Q: What is the target, and where is the site?

A: It is a bacterial enzyme, UDP-4-amino-4,6-dideoxy-N-acetyl-beta-L-altrosamine N-acetyltransferase. The site lies mainly along the helices near the C-terminal end of its sequence. All structures and binding effects discussed here are inferred by computation, not observed.

Q: Here are the sequences.

Target: MTNTKIIKLASMISLDTESQLKVREIRNEENVRKWMYTDHVIGVNEHLAWINWLKQDDKQIVFVVLSEECIPMGVVSVNAIDRLHKKADWAYYLTENARGGLGSSLEYNFINFVFDTLGMDKLNCEVIEGNDAVVKLHKKFLFQEEGFRCSNILKNGVRIGVHFLELTKDDWLAGKANIQEKYRGVFEKFSVSIQWQPSEEKVSHPIDQIEAARARNNLNWMSILRLAIEKSPGTAKPIVAEIKRIDREISALTDKITGENV

Starting design, an 87-residue minibinder: SLEEELAEVEEEVADTSQDWVERLRREGASEEKIRKIFRIMTIEAQIDRVIDRIEEVFESGSDDEEEIERLLRRLLELMEELKAEMS

How does an edit get carried forward?

A: Each variant is compared with the template, the best design so far, and replaces it if predicted to be better. Edits are always in the binder, and residues numbered above 200 belong to the target.

Q: What does E69Q/L82Y do?

A: It is expected to reduce affinity. In helix 3, Gln69 rests on Thr235 as the glutamate does, while Tyr82 keeps Ile250 and also reaches Arg214. However, the binder's Met79 loses Ile243 and its Met86 loses Ile250, so the larger ring may displace its neighbours. The starting design remains the template.

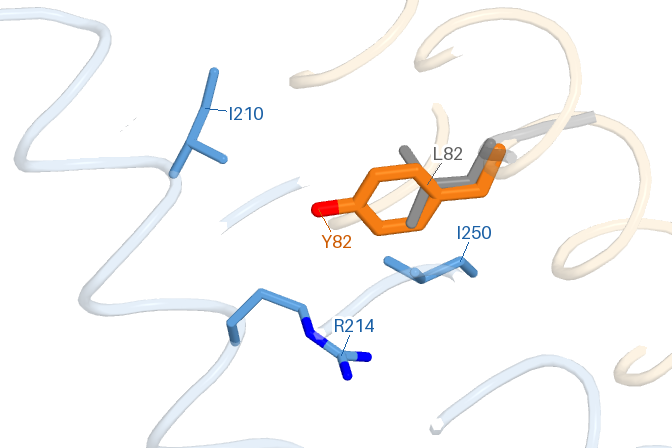
L82Y beside Ile210, Arg214 and Ile250, with the old side chain gray, the new one orange and target residues blue. The close-ups each come from a single predicted structure, whose polar contacts are dashed; the description keeps to bonds found in a majority of the models.

Q: And W20Y/E65T/K83F?

A: Predicted affinity decreases, and no reliable pose emerges. In the template, Trp20 lies against Pro206, Glu65 against Ser232, and Lys83 forms a salt bridge with Glu249. Phenylalanine cannot supply that charge, but any of the edits could be responsible. None is kept.

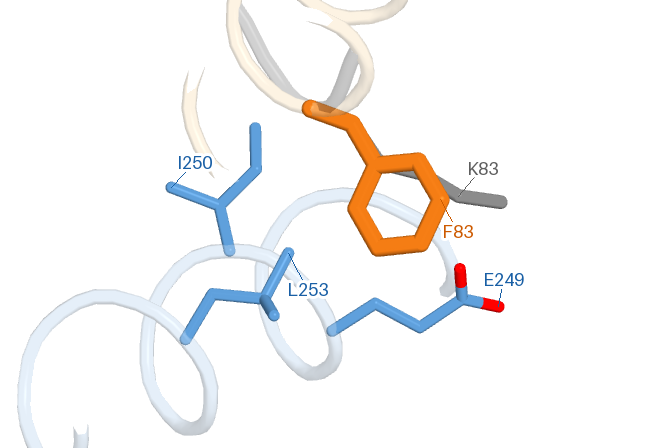
K83F overlaid on the template's pose, near Glu249, Ile250 and Leu253.

Q: How does R23Q/M41L/E85A fare?

A: This variant is expected to enhance affinity and becomes the template. Leu41 in helix 2 covers Gln209 and Ile210, as methionine does, perhaps with less flexibility to give up on binding. Gln23 only grazes His205, where arginine packs, and position 85 makes no lasting contact either way. The binder's Leu72 gains Ala228, but no single edit can take the credit.

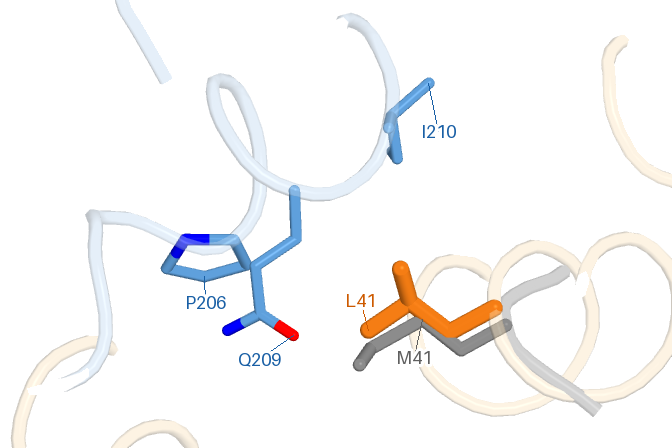
M41L with the target's Pro206, Gln209 and Ile210.

Q: What about Q23H/L41M/S62M?

A: Predicted affinity decreases, so the template stays. Met41 only brushes Gln209 and Ile210, His23 remains marginal at His205, and Met62 loses the loop's backbone hydrogen bond to Lys231. The binder's Ile47 gains Trp221, but its Glu27 no longer bonds to His205. These scattered losses suggest a looser fit.

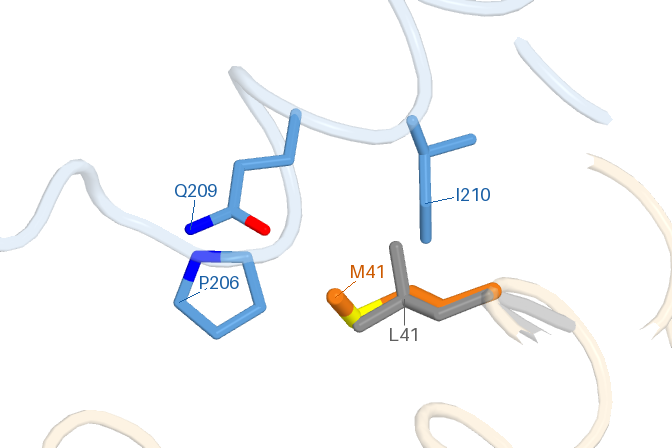
L41M near Pro206, Gln209 and Ile210, with the old binder overlaid on the new pose.

Q: What happens with R26I/M86V?

A: The pair is expected to reduce affinity and is dropped. Position 26 stays off the interface. At the end of helix 3, Met86 spans Ile250, Leu253, Thr254 and Ile257, whereas Val86 retains only Leu253 and Ile257. Valine is probably too short for this patch, and it is also a poorer helix former.

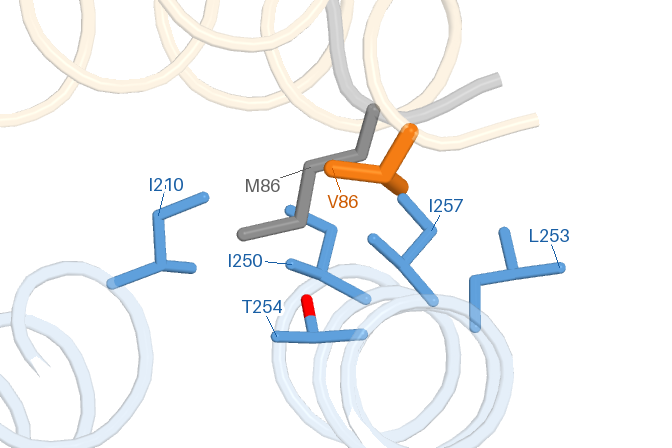
M86V among Ile250, Leu253, Thr254 and Ile257.

Q: And L72E/M79E/L82M?

A: Predicted affinity decreases sharply, with no trustworthy pose, and the template stands. Its Leu72 sits among Ala228, Ala236, Ile239 and Val240, its Met79 among Trp221, Ile243, Ile246, Asp247 and Ile250, and its Leu82 on Ile250. Burying carboxylates on this largely nonpolar face is probably costly, and Asp247 could repel Glu79.

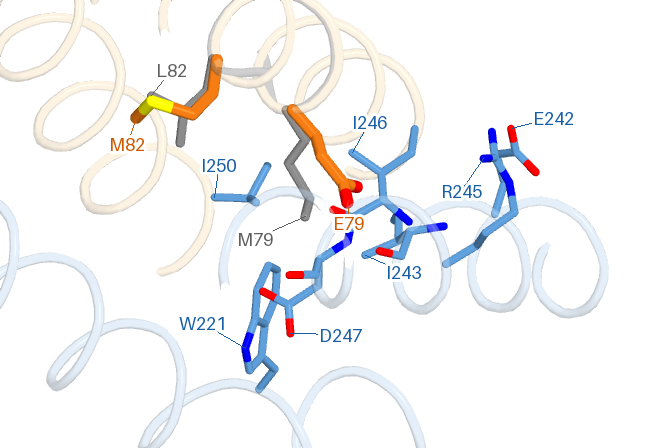
M79E/L82M overlaid on the template's pose, near Trp221, Ile243, Asp247 and Ile250.

Q: What does K33R/I47R/D63M do?

A: It is expected to reduce affinity greatly, and again the pose is uncertain. In the template, Lys33 has no stable partner, Ile47 skims Asn217, and Asp63 pairs with Lys231. Methionine gives up that salt bridge, and arginine at 47 adds bulk and charge at the interface, but the cause is unresolved. The edits are discarded.

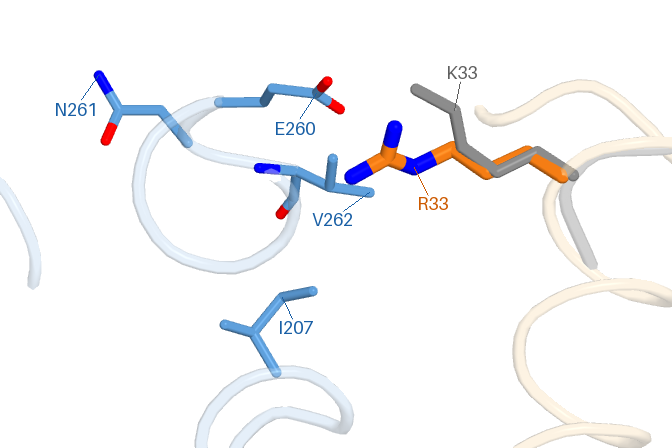
K33R overlaid on the template's pose, near Ile207, Glu260, Asn261 and Val262.

Q: How about D19G/E44L?

A: Predicted affinity increases, and both edits enter the template. Position 19 has no lasting target contact. Leu44 in helix 2 keeps the glutamate's partners, Ile210 and Ala213, and adds Arg214, while the binder's Asp48 gains a hydrogen bond to Asn217. Leucine plausibly suits those nonpolar side chains better than a charge does, though it is not tested alone.

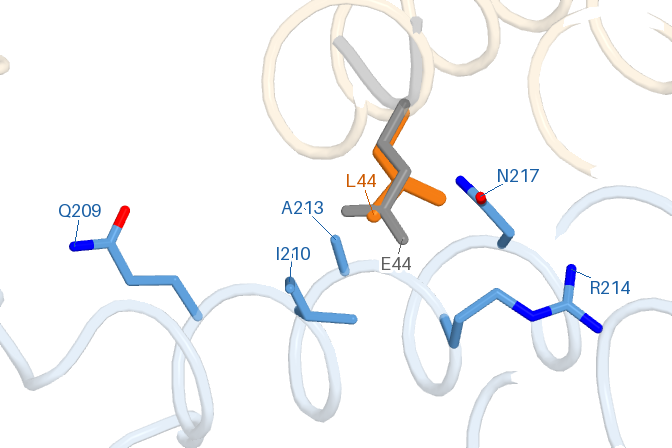
E44L beside Ile210, Ala213, Arg214 and Asn217.

Q: What comes of W20Y/L76N/M79W?

A: A large decrease in predicted affinity, without a dependable pose. Asparagine puts a small polar group where Leu76 meets Glu242 and Ile243, and a rigid tryptophan may not fit where Met79 lies between Trp221 and the target's isoleucines. Tyr20 also shrinks the ring facing Pro206. The template is unchanged.

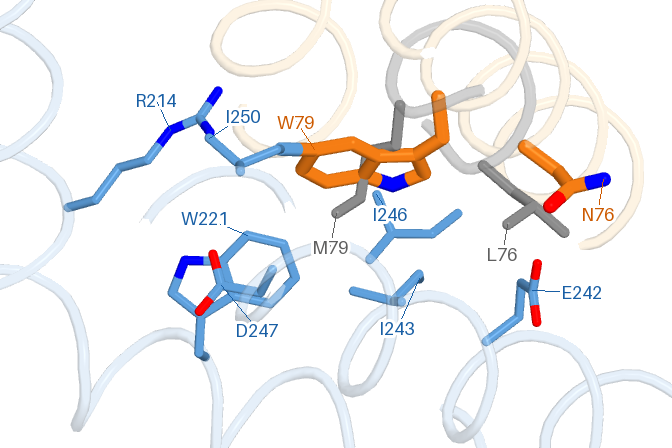
M79W/L76N with Trp221, Glu242, Ile243, Ile246 and Ile250.

Q: And E27L/I37N/E65Q?

A: These edits are expected to reduce affinity markedly and are not kept. Leu27 loses the glutamate's hydrogen bond and packing with His205. Asn37 still touches Pro206, but with a polar group, and the binder's Trp20 leaves that proline. Gln65 keeps Ser232 and bonds to the Lys231 backbone, yet the binder's Asp63 loses its salt bridge there. The new bond apparently cannot offset the losses.

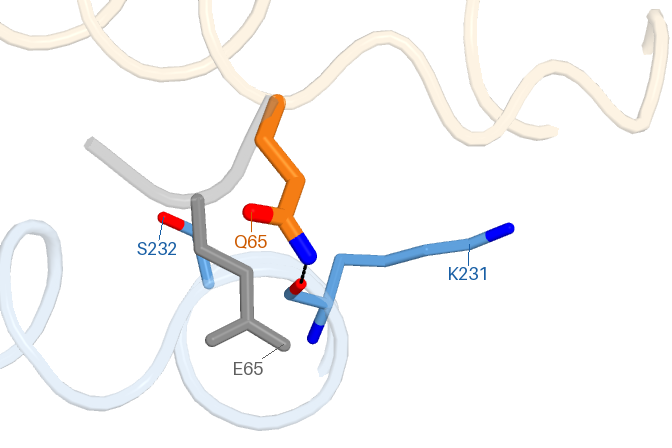
E65Q next to Lys231 and Ser232.

Q: What about E55S/L75M/M79R?

A: Predicted affinity is essentially unchanged, so the template stays. Ser55 nearly loses Ile224, and Met75 keeps Ile243 but not Trp221. Arg79 also leaves Trp221, but lies along Ile243, Ile246 and Ile250 and forms a salt bridge with Asp247. Its long, flexible stem and complementary charge may explain why it is tolerated. Elsewhere, new hydrogen bonds to Asn217 and Asn220 accompany some lost packing.

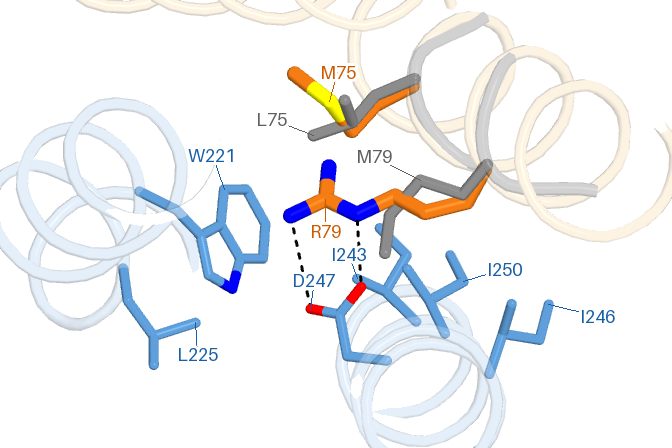
M79R/L75M among Trp221, Ile243, Ile246, Asp247 and Ile250.

Q: How does L41M/E65S/L76A fare?

A: Predicted affinity decreases steeply, and the variant is set aside. Met41 retains Gln209 and Ile210, but Ser65 hardly reaches Ser232. Ala76 gives up leucine's packing on Glu242 and Ile243, merely grazing Ile243 and Ile246, and the binder's Leu72 loses Val240. The shorter side chains probably leave the interface underfilled.

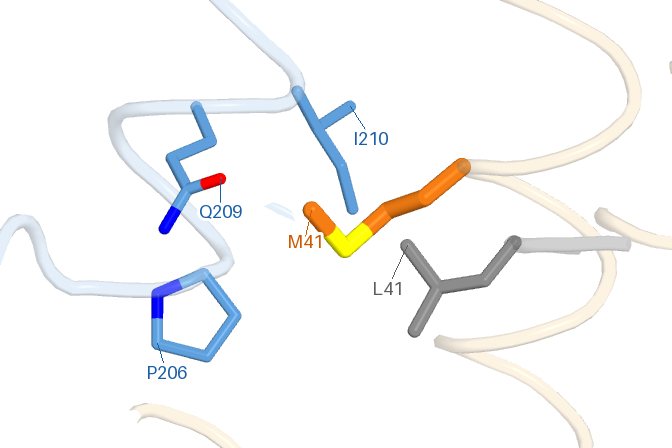
L41M facing Pro206, Gln209 and Ile210.

Q: And I47L/D63N/L76Y?

A: The expected affinity stays about level, and the template is retained. Leu47 reaches Trp221, whereas isoleucine only skims Asn217. Tyr76 keeps Glu242 and Ile243 and adds Ile246, so there seems to be room for a ring. Asn63 forfeits the Lys231 salt bridge, which may cancel those gains.

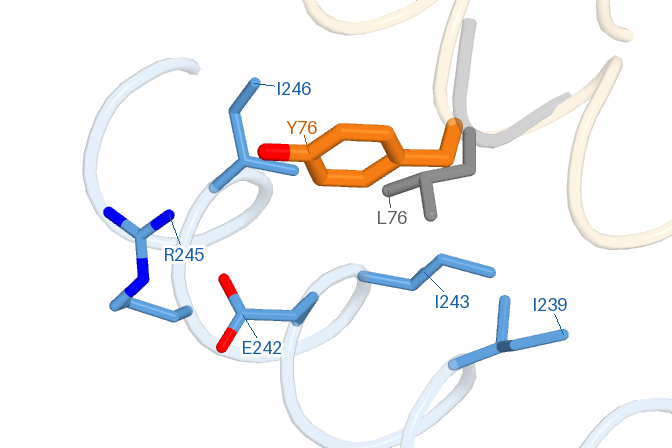
L76Y against Glu242, Ile243 and Ile246.

Q: What does I34V/I37Y/I54L do?

A: It is expected to enhance affinity, giving a new template. All three edits lie in helix 2. Position 34 stays clear of the target, and Leu54 meets Ile224 as isoleucine does. Tyr37 extends coverage from Pro206 to Ile207 and Ile210, and the binder's Leu41 gains Pro206. The ring's broader nonpolar contact is a likely contributor, although the bond from Asp48 to Asn217 disappears.

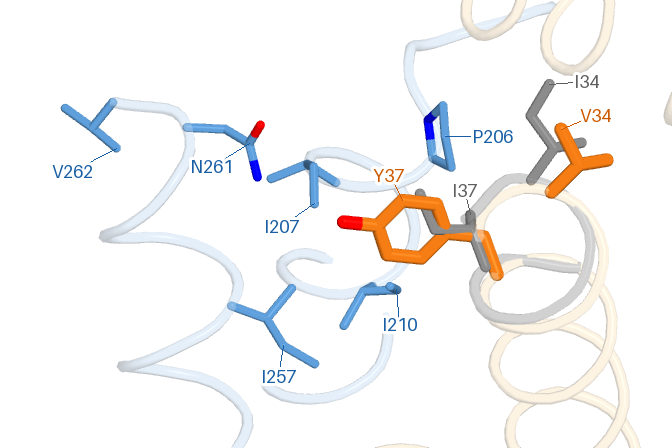
I37Y/I34V with Pro206, Ile207 and Ile210.

Q: What about V21K/D48Q/E80M?

A: Predicted affinity increases, and these edits are carried forward. Position 21 has no regular target partner. Gln48 trades aspartate's salt bridge with Arg216 for packing against it, and hydrogen-bonds to both the side chain and backbone of Asn217. The binder's Glu55 gains a bond to Asn220. Met80 scarcely touches Ile246 but removes a negative charge near Glu242. Better hydrogen bonding and less repulsion could both help.

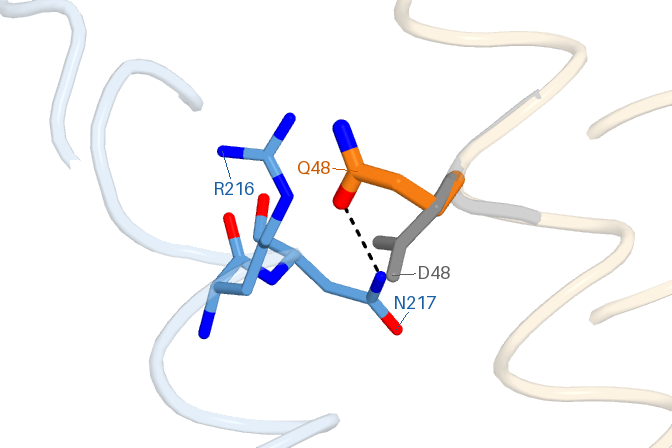
D48Q beside Arg216 and Asn217, with the old binder overlaid on the new pose.

Q: And Q48L/L75D/L82Y?

A: This variant is expected to reduce affinity substantially, leaving the template in place. Leu48 keeps Arg216 but cannot make glutamine's bonds to Asn217. Asp75 hydrogen-bonds to Trp221 instead of packing on it and Ile243, probably a poor exchange in such nonpolar surroundings. Tyr82 again adds Arg214 to its Ile250 contact.

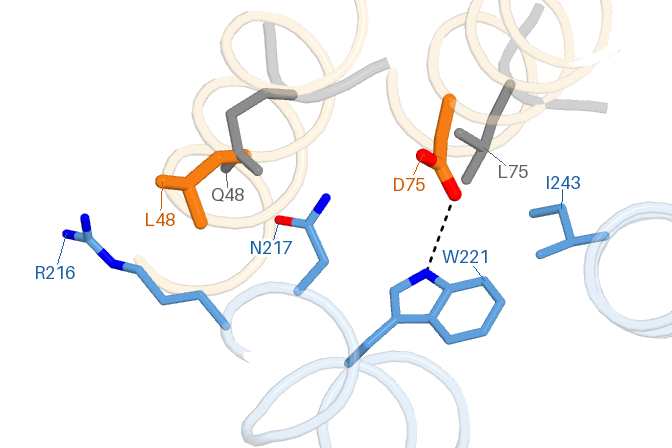
Q48L/L75D with Arg216, Asn217, Trp221 and Ile243.

Q: Which design comes out best?

A: The one combining D19G/V21K/R23Q/I34V/I37Y/M41L/E44L/D48Q/I54L/E80M/E85A. Its predicted affinity is far above that of the start, and its interface is modelled with confidence.

Final design: SLEEELAEVEEEVADTSQGWKEQLRREGASEEKVRKYFRILTILAQIQRVIDRLEEVFESGSDDEEEIERLLRRLLELMMELKAAMS

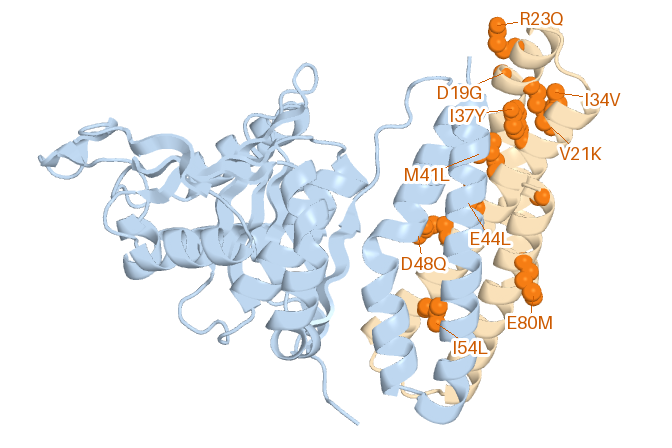
The whole final complex, with the target pale blue, the binder pale orange and side chains that differ from the start as orange spheres.

Q: What does this target want from a binder?

A: The predictions favor a long, mostly nonpolar face with a few well-placed polar groups. At one end, the binder's Trp20, Tyr37, Leu41 and Leu44 cover the stretch from Pro206 to Arg214. In the middle, Gln48 and Glu55 hydrogen-bond to Asn217 and Asn220, while Ile51 packs on Trp221 and Phe58 on Ile224, Leu227 and Ala228.

Along helix 3, they favor sizeable hydrophobic side chains at 72, 75, 76, 79 and 86, facing the target's strip from Ala236 to Ile257, with Leu82 on Ile250. Tyrosine at 76 and arginine at 79 appear tolerable. The binder's Asp63 and Lys83 complement Lys231 and Glu249, and its Glu59 pairs with the target's Lys8.

The predictions argue against acids at 72, 75 or 79, small side chains at 76 or 86, tryptophan at 79, tyrosine at 20 or 82, and losing the amide at 48. Every edit is tested in combination, so these preferences for individual positions remain inferences.